User: The target is a DUF2577 domain-containing protein from Bacilli.

Target sequence: MDQYLTIEKFNKLLTKWNGKKVRVVKQEIDDCDELIIDLRAVTYESNPHRLDEYTPLHSLQLNGTGQVENSAQNMEQLPSSVYEIPLEDSSLYQFDGSRFSLTTDRGIYTIEVIE

Starting nanobody, numbered sequentially along its chain: EVQLVESGGGLVQPGGSLRLSCAASGFRSSRNSMSWVRQAPGKGLEWVATIRGIKGRTDYVDSVKGRFTISRDNAKKSLYLQMNSLRAEDTAVYYCAKIFSFTNEILYRGQGTLVTVSS

Backbone model:
């Protein structure tokens, strides 16, 4: 049985977490970015007119109030209301009941509720 | 509080070299990626180079490859940019910065240090 989801099913499931506080982590082997977001909406963006390969053709947009940890115990609220995860044709999407995972060529993104 | 302070800018002739330094504090670990970005007079910000991870993988904009070297010293919490074979087009204010992968925008940067390349 295939554990991977289509992007459409992934989006539908993730949207059920609107209104929750989630932790989003992008992890490469030697690099890690972490976002705490009060998730309000999940939207999808296409860039069919992109001018270079650096701009992703598709992205998952997390709309909400975001925070980052700037030291061991300090959280800093961010001014942006939109946070992006680039989507690639080769990306794999999973949900195990408690954690979303997006496996990409650049690393693994995970999303978990932290209530 | 995250603080980034650049130094080492100045006036240099074409073909010359400069070494920029950035003192960093307030980051939670050495696993953060760090970047140099620059702003030429009257222009927008341009990404120059990134060093990432404990192993120090580096990436550069094509226009500086072979001429610039990004490095860091985690014990001193310092980031460096060695700039060789400088050209007039390298004239800019150089900032050390953390670019946040979820926005592709600068999360933190310092005040910048001016590099002027002219005869």
């Amino acid at each position: 049985m295939d554990q991977y989801l289509t992007i459409e099913k992934f989006n539908k499931l993730l949207t059920k977490w609107n209104g929750k506080k989630v932790r989003v982590v992008k992890q490469e082997i030697d690099d890690c970015d972490e976002l705490i977001i009060d998730l309000r909406a999940v939207t999808y963006e296409s860039n069919p007119h992109r001018l270079d390969e650096y701009t992703p053709l598709h992205s998952l947009q997390l709309n909400g109030t975001g925070q980052v940890e700037n030291s061991a115990q300090n959280m800093e609220q961010l001014p942006s209301s939109v946070y992006e995860i680039p989507l690639e044709d080769s990306s794999l999407y999973q949900f195990d009941g408690s954690r979303f995972s997006l496996t990409t060529d650049r690393g693994i993104y995970t999303i978990e509720v932290i209530e | 509080e995250v603080q980034l302070v650049e130094s080492g800018g100045g006036l240099v002739q074409p073909g010359g070299s400069l070494r920029l330094s950035c003192a960093a504090s307030g980051f939670r670990s050495s696993r953060n990626s760090m970047s140099w970005v620059r702003q030429a007079p009257g222009k927008g910000l341009e990404w120059v180079a990134t060093i990432r991870g404990i192993k120090g993988r580096t990436d550069y904009v094509d226009s500086v490859k072979g001429r610039f070297t990004i490095s860091r010293d985690n014990a001193k919490k310092s980031l460096y940019l060695q700039m060789n074979s400088l050209r007039a087009e390298d004239t800019a204010v150089y900032y050390c910065a953390k670019i946040f992968s979820f926005t592709n925008e600068i999360l933190y940067r310092g005040q910048g240090t001016l590099v002027t390349v002219s005869s």

Model: All structures and binding outcomes here come from predictions of the interface, and none is backed by experiment.

User: How does Phe100His, in the binder's CDR3, alter recognition of the target?

Model: Predicted recognition worsens, so the starting design remains the reference, the design to beat. Phe100 rests against target Asp33, Glu34, Leu35, Val68, Leu78 and Tyr83. The mutant cannot be placed reliably. Histidine is probably too small and polar for this largely hydrophobic patch.

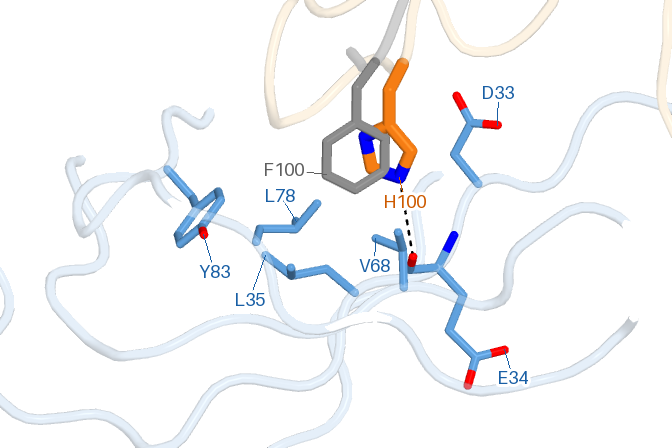
Phe100His beside target Leu35, Val68, Leu78 and Tyr83, with the old side chain gray, the new one orange and target residues blue. Only one of the repeated predictions is pictured each time, with dashes for its possible hydrogen bonds; the text follows the consensus of the predictions, so the two can differ.

User: Is Asn32Tyr in CDR1 a gain or a loss for binding?

Model: Seemingly neither in the predictions, and it is not kept. Asn32 only grazes target Asp31, and tyrosine does the same, so the larger ring adds little to the interface.

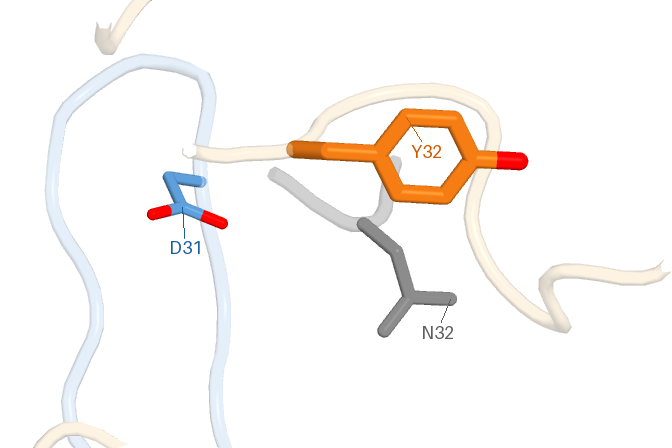
Asn32Tyr with target Asp31.

User: Which binds more tightly, the CDR3 mutant Phe102Arg or the reference?

Model: The reference, by a wide predicted margin. Phe102 nestles among target Val24, Val25, Leu35, Tyr83, Ile85 and Tyr109, also touching Lys26, Asp33 and Glu34, and its backbone hydrogen-bonds to that of target Glu84. Arginine leaves no dependable binding geometry, plausibly because burying a charge among nonpolar groups is costly.

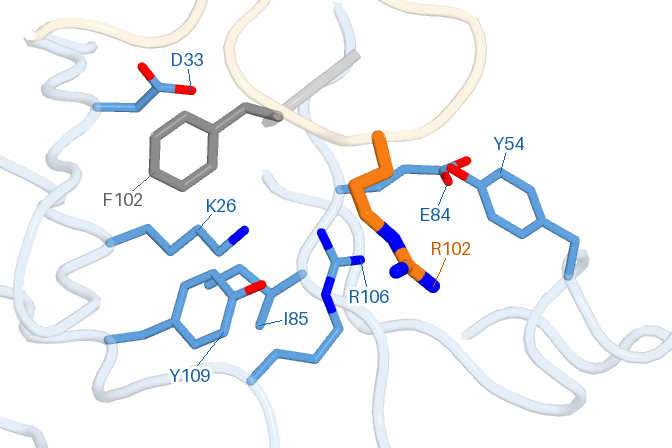
Phe102Arg laid onto the reference pose, with target Lys26, Asp33, Ile85 and Tyr109.

User: What happens to binding with Gly53His in CDR2?

Model: It is predicted to stay put, and the reference stands. Gly53 brushes target Asp30 and Asp31. Histidine leans more fully on Asp30, with no evident benefit in this design.

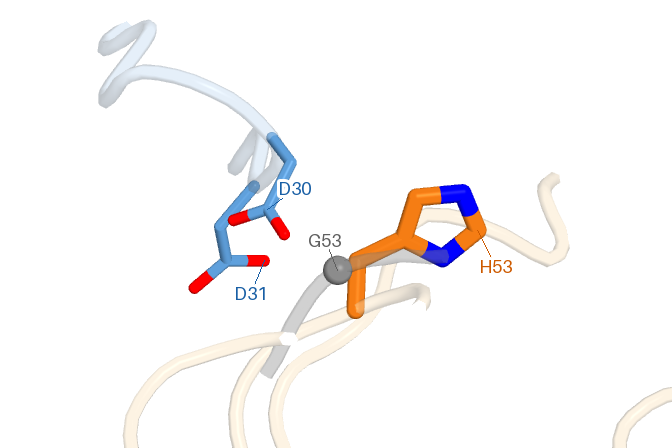
Gly53His with target Asp30 and Asp31.

User: Is binding enhanced by Phe100Tyr?

Model: No, modelled binding is greatly diminished. Phenylalanine fits against target Leu35, Val68, Leu78 and Tyr83, whereas the mutant has no convincing placement. Tyrosine adds only a hydroxyl, which suggests the patch lacks either the room or a hydrogen-bond partner for it.

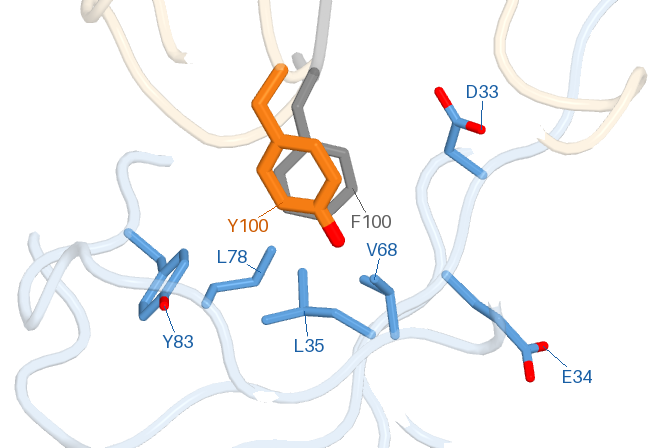
Phe100Tyr with target Leu35, Val68, Leu78 and Tyr83.

User: How does Lys55Tyr affect recognition?

Model: Predicted recognition is unchanged, so lysine stays. Neither residue holds a lasting contact with the target from this CDR2 position, which may be why trading a charge for a ring matters so little.

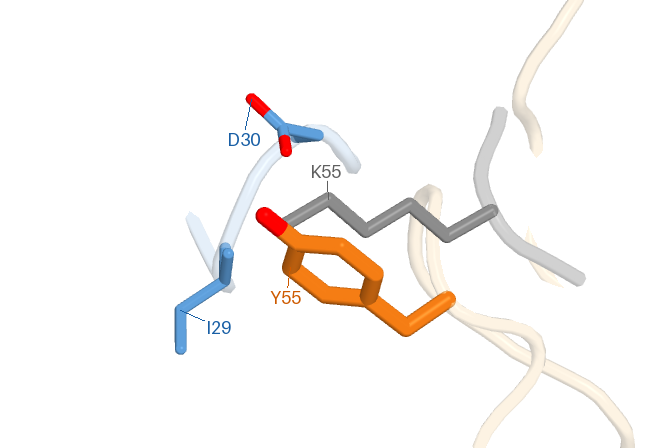
Lys55Tyr with target Ile29 and Asp30.

User: Is Ile54Val in CDR2, together with Ser101Thr in CDR3, a gain or a loss?

Model: The predictions make it a wash, and neither is kept. Ile54 skims target Asp30, while valine settles against Ile29 and Asp30. Ser101 hydrogen-bonds to target Asp33 through both backbone and side chain. Threonine retains only the backbone bond but also touches target Lys26. Small gains and losses may cancel.

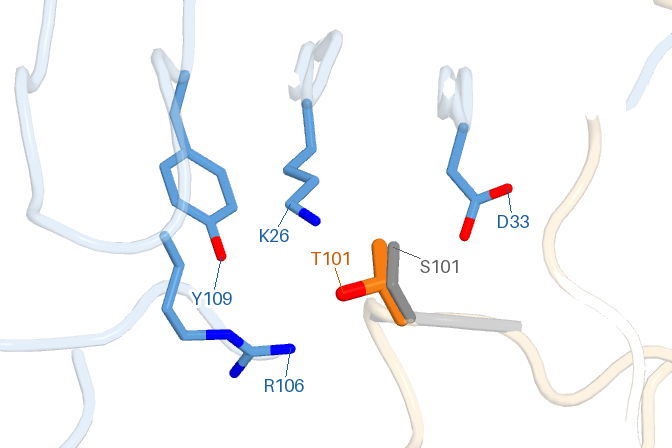
Ser101Thr with target Lys26, Asp33, Arg106 and Tyr109.

User: Compare Phe100Met with the reference: which binds more tightly?

Model: The reference is expected to. With methionine, the binder's position becomes uncertain. The side chain is still hydrophobic, so the patch around target Leu35 and Tyr83 seems to need the flat, rigid shape of phenylalanine as well.

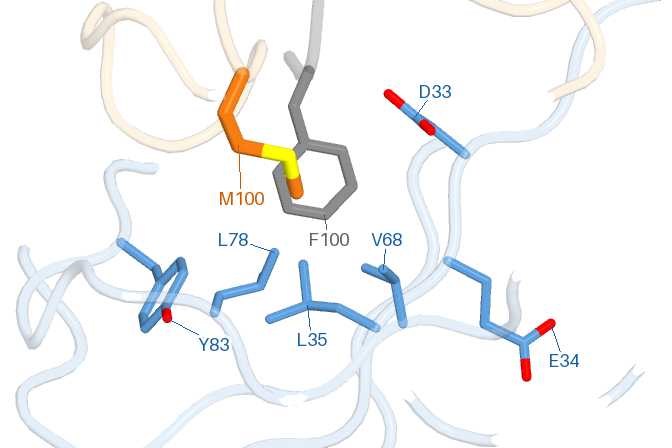
Phe100Met with target Leu35, Val68, Leu78 and Tyr83.

User: What happens to binding with Ser101Ile?

Model: It is predicted to fall sharply. Isoleucine lacks the hydroxyl that serine offers target Asp33, and no trustworthy arrangement emerges. Since the similarly branched threonine is tolerated alongside Ile54Val, the likelier problem is extra nonpolar bulk beside a charged residue.

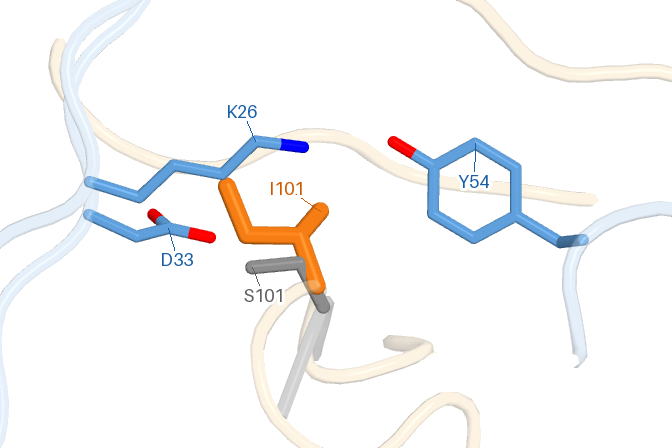
Ser101Ile with target Lys26, Asp33 and Tyr54.

User: Do the CDR1 changes Phe27Ala and Ser33Glu together enhance binding?

Model: No, computed binding is essentially unaltered, and the pair is dropped. Position 27 has no persistent target contact with either residue. Ser33 hydrogen-bonds to target Asp31, whereas glutamate forms a salt bridge with target Lys26 and a hydrogen bond with Tyr54, but lies near the like charge of Glu28.

The binder shifts, bringing its Thr50, Arg52 and Gly53 against target Tyr54, Arg106 and Glu28 respectively, while Phe100 leaves target Leu78 and Tyr83. It looks like an even trade.

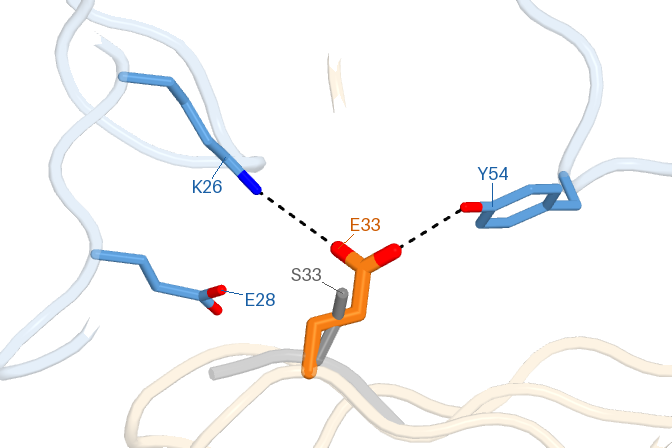
Ser33Glu with target Lys26, Glu28 and Tyr54, the old binder laid onto the new pose.

User: How does Arg52Gly in CDR2 alter recognition?

Model: Predicted recognition improves, and this mutant becomes the reference. Arg52 holds its positive charge near target Arg106, while glycine merely grazes target Asp30. Elsewhere, binder Gly26 gains a backbone hydrogen bond with target Ser71, and binder Arg31 and Ser33 press against target Cys32 and Asp31, though Phe102 loses touch with target Val25. Removing both repulsion and bulk probably lets the loops settle better.

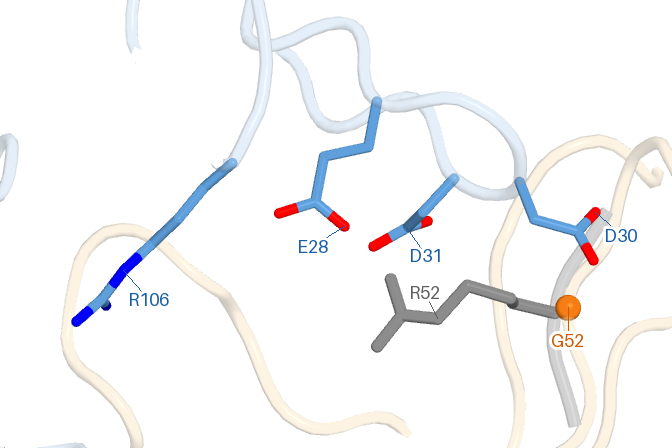
Arg52Gly with target Glu28, Asp30, Asp31 and Arg106.

User: From there, is Gly52Phe a gain or a loss?

Model: A predicted loss. The ring reaches target Tyr54 and Arg106, and the binder moves. Its Asn32 now meets target Asp31 and its Ser33 bonds to target Glu28, but Gly26 parts from target Ser71, and Arg28 loses its salt bridge to target Glu34 and its packing against Glu69. Even uncharged bulk here appears to displace CDR1.

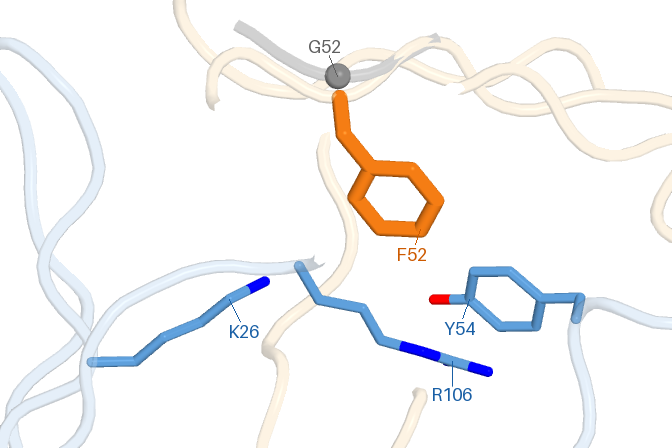
Gly52Phe with target Lys26, Tyr54 and Arg106, the old binder laid onto the new pose.

User: Which holds the target more tightly, Phe102Trp or the reference?

Model: The reference, by far, according to the predictions. Phe102 occupies the pocket lined by target Val24, Leu35, Tyr83 and Tyr109, and the mutant cannot be seated with any certainty. Tryptophan's double ring is presumably too large.

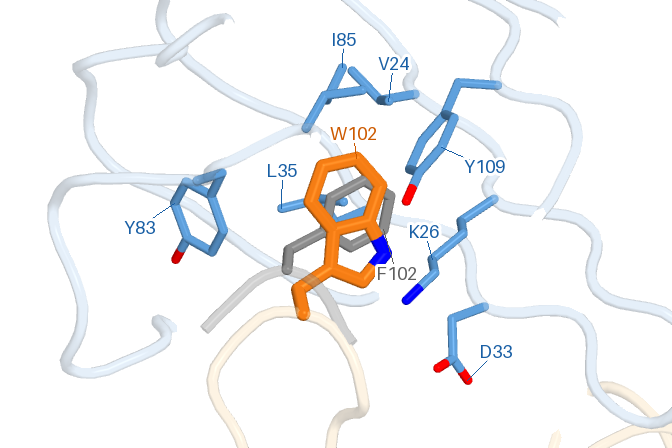
Phe102Trp with target Val24, Leu35, Tyr83 and Tyr109.

User: What does Phe102Tyr do to binding?

Model: Modelled binding drops steeply. The pocket contacts and the backbone bond to target Glu84 give way to an ill-defined complex. As at position 100, an added hydroxyl may crowd the site or be buried without a partner.

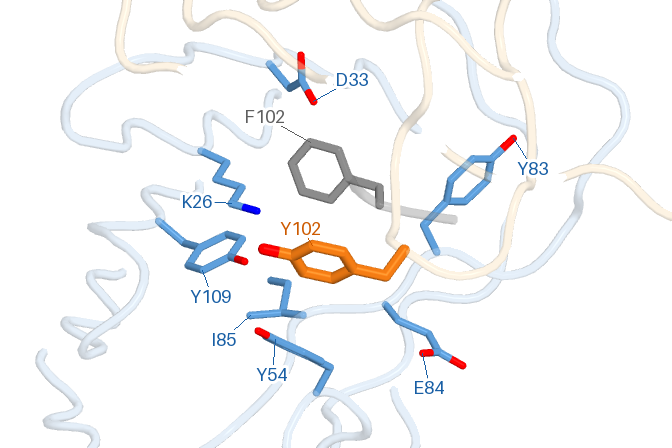
Phe102Tyr laid onto the reference pose, with target Tyr83, Glu84, Ile85 and Tyr109.

User: Is binding enhanced by combining Ser101Thr with Phe102Trp?

Model: No, it is predicted to be much diminished. In the reference, Ser101 touches target Lys26 and bonds to Asp33 while Phe102 fills its pocket. Neither replacement can be located reliably. Tryptophan alone causes a large drop, so it is the likely culprit, and threonine does not rescue it.

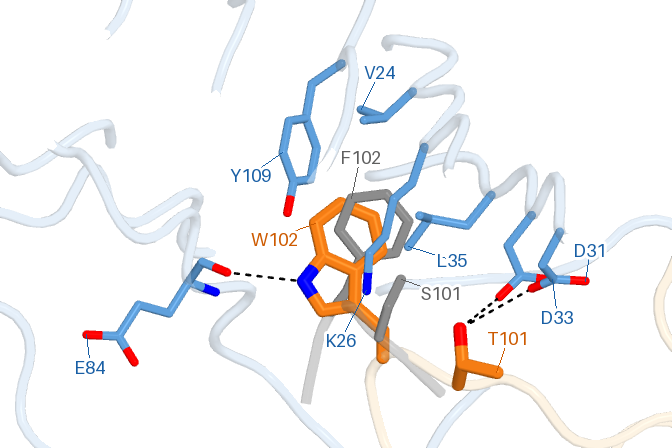
Ser101Thr and Phe102Trp with target Val24, Lys26, Asp33, Leu35 and Tyr109.

User: How do Arg28Lys and Arg31Asn, both in CDR1, alter recognition?

Model: Computed recognition improves, and both join Arg52Gly in the reference. Lys28 preserves arginine's salt bridges with target Glu34 and Glu69. Arg31 simply rests on target Cys32, whereas asparagine also contacts Asp31, hydrogen-bonds to the backbone of target Glu28 and Asp31, and pairs its own backbone with that of Cys32.

Binder Ser101 and Leu107 gain packing against target Asp33 and Val68, while Ile54 loses it at target Asp30. The new hydrogen bonds are a plausible explanation, but neither change is tested alone.

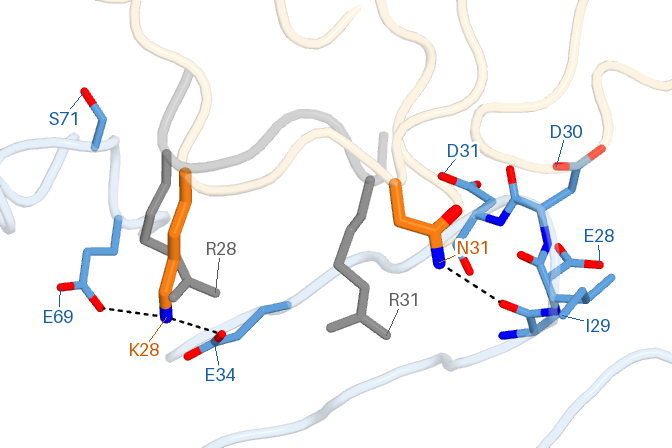
Arg28Lys and Arg31Asn with target Glu28, Asp31, Glu34 and Glu69.

User: On this reference, is Gly53His a gain or a loss?

Model: A predicted gain, and it is carried forward. Glycine and histidine make the same backbone hydrogen bonds to target Asp30, so their own contacts do not explain it. Nearby, binder Ser33 trades a hydrogen bond to target Asp31 for bonds to the Asp30 backbone, and Ile54 meets target Ile29. The same change is neutral in the starting design, so its value seems to depend on the changes kept since.

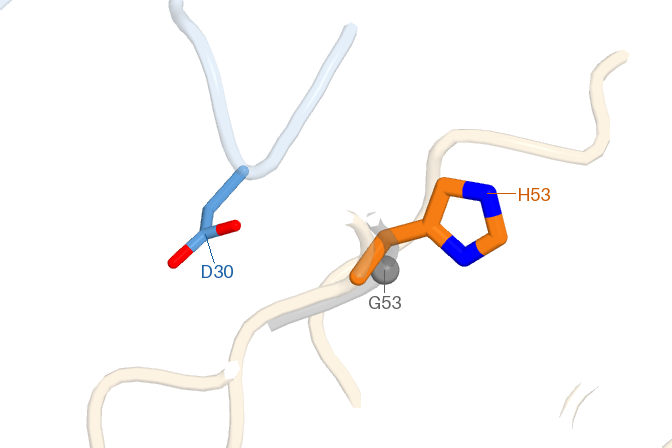
Gly53His with target Asp30.

User: Compare Gly52Lys with the reference: which binds more tightly?

Model: The reference, with a large predicted lead. Lysine forms salt bridges with target Glu28 and Asp31 and lies against Asp30, and Phe102 picks up target Glu34. However, binder Asn31 loses its bonds to the backbone of target Glu28 and Asp31, and Lys28 slips off target Asn70. Arginine, phenylalanine and lysine all fare worse than glycine here, suggesting that space matters more than charge pairing.

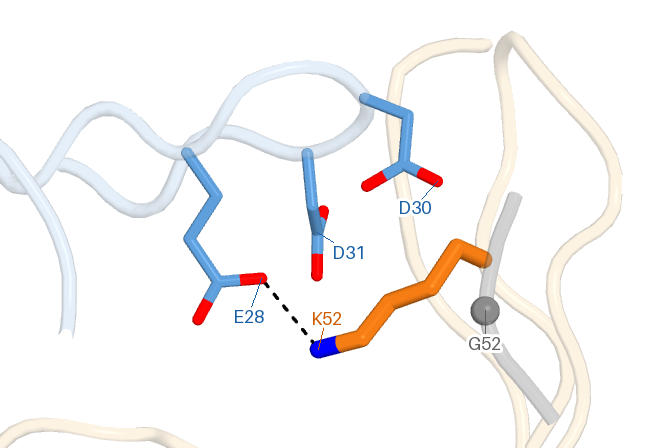
Gly52Lys with target Glu28, Asp30 and Asp31.

User: Which design comes out best overall?

Model: The one carrying Arg28Lys, Arg31Asn, Arg52Gly and Gly53His. It is predicted to bind far better than the start, with a confidently modelled interface.

Final sequence: EVQLVESGGGLVQPGGSLRLSCAASGFKSSNNSMSWVRQAPGKGLEWVATIGHIKGRTDYVDSVKGRFTISRDNAKKSLYLQMNSLRAEDTAVYYCAKIFSFTNEILYRGQGTLVTVSS

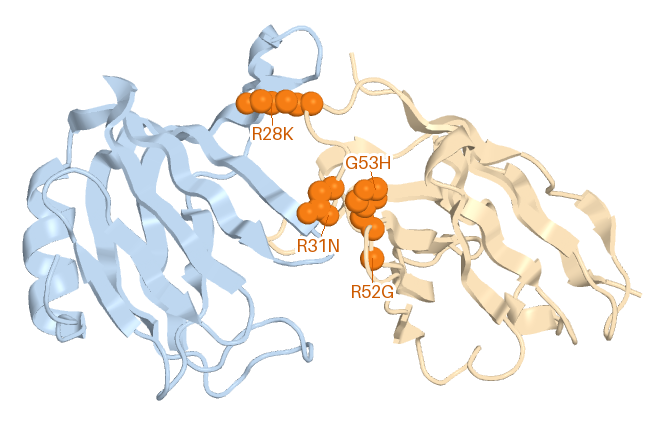
The whole final complex, with the target pale blue, the binder pale orange and side chains that differ from the start as orange spheres.

User: What does this target want from a binder?

Model: The predictions favor phenylalanine at binder positions 100 and 102, fitted into the hydrophobic surface around target Leu35 and Tyr83. Between them, a small polar residue suits position 101, where serine ends up hydrogen-bonding to target Lys26, Asp31 and Asp33.

Around that core, they favor positive charges facing acidic residues: binder Lys28 pairs with target Glu34 and Glu69, and Lys98 with target Asp31 and Asp33. The target's turn from Glu28 to Cys32 is held largely by hydrogen bonds, from the short polar Asn31 and Ser33 and from the CDR2 backbone. Glycine does best at 52, and histidine helps at 53 once the other changes are present.

They argue against replacing either phenylalanine, even with another aromatic, against nonpolar bulk at 101, and against large side chains at 52, even one that makes salt bridges.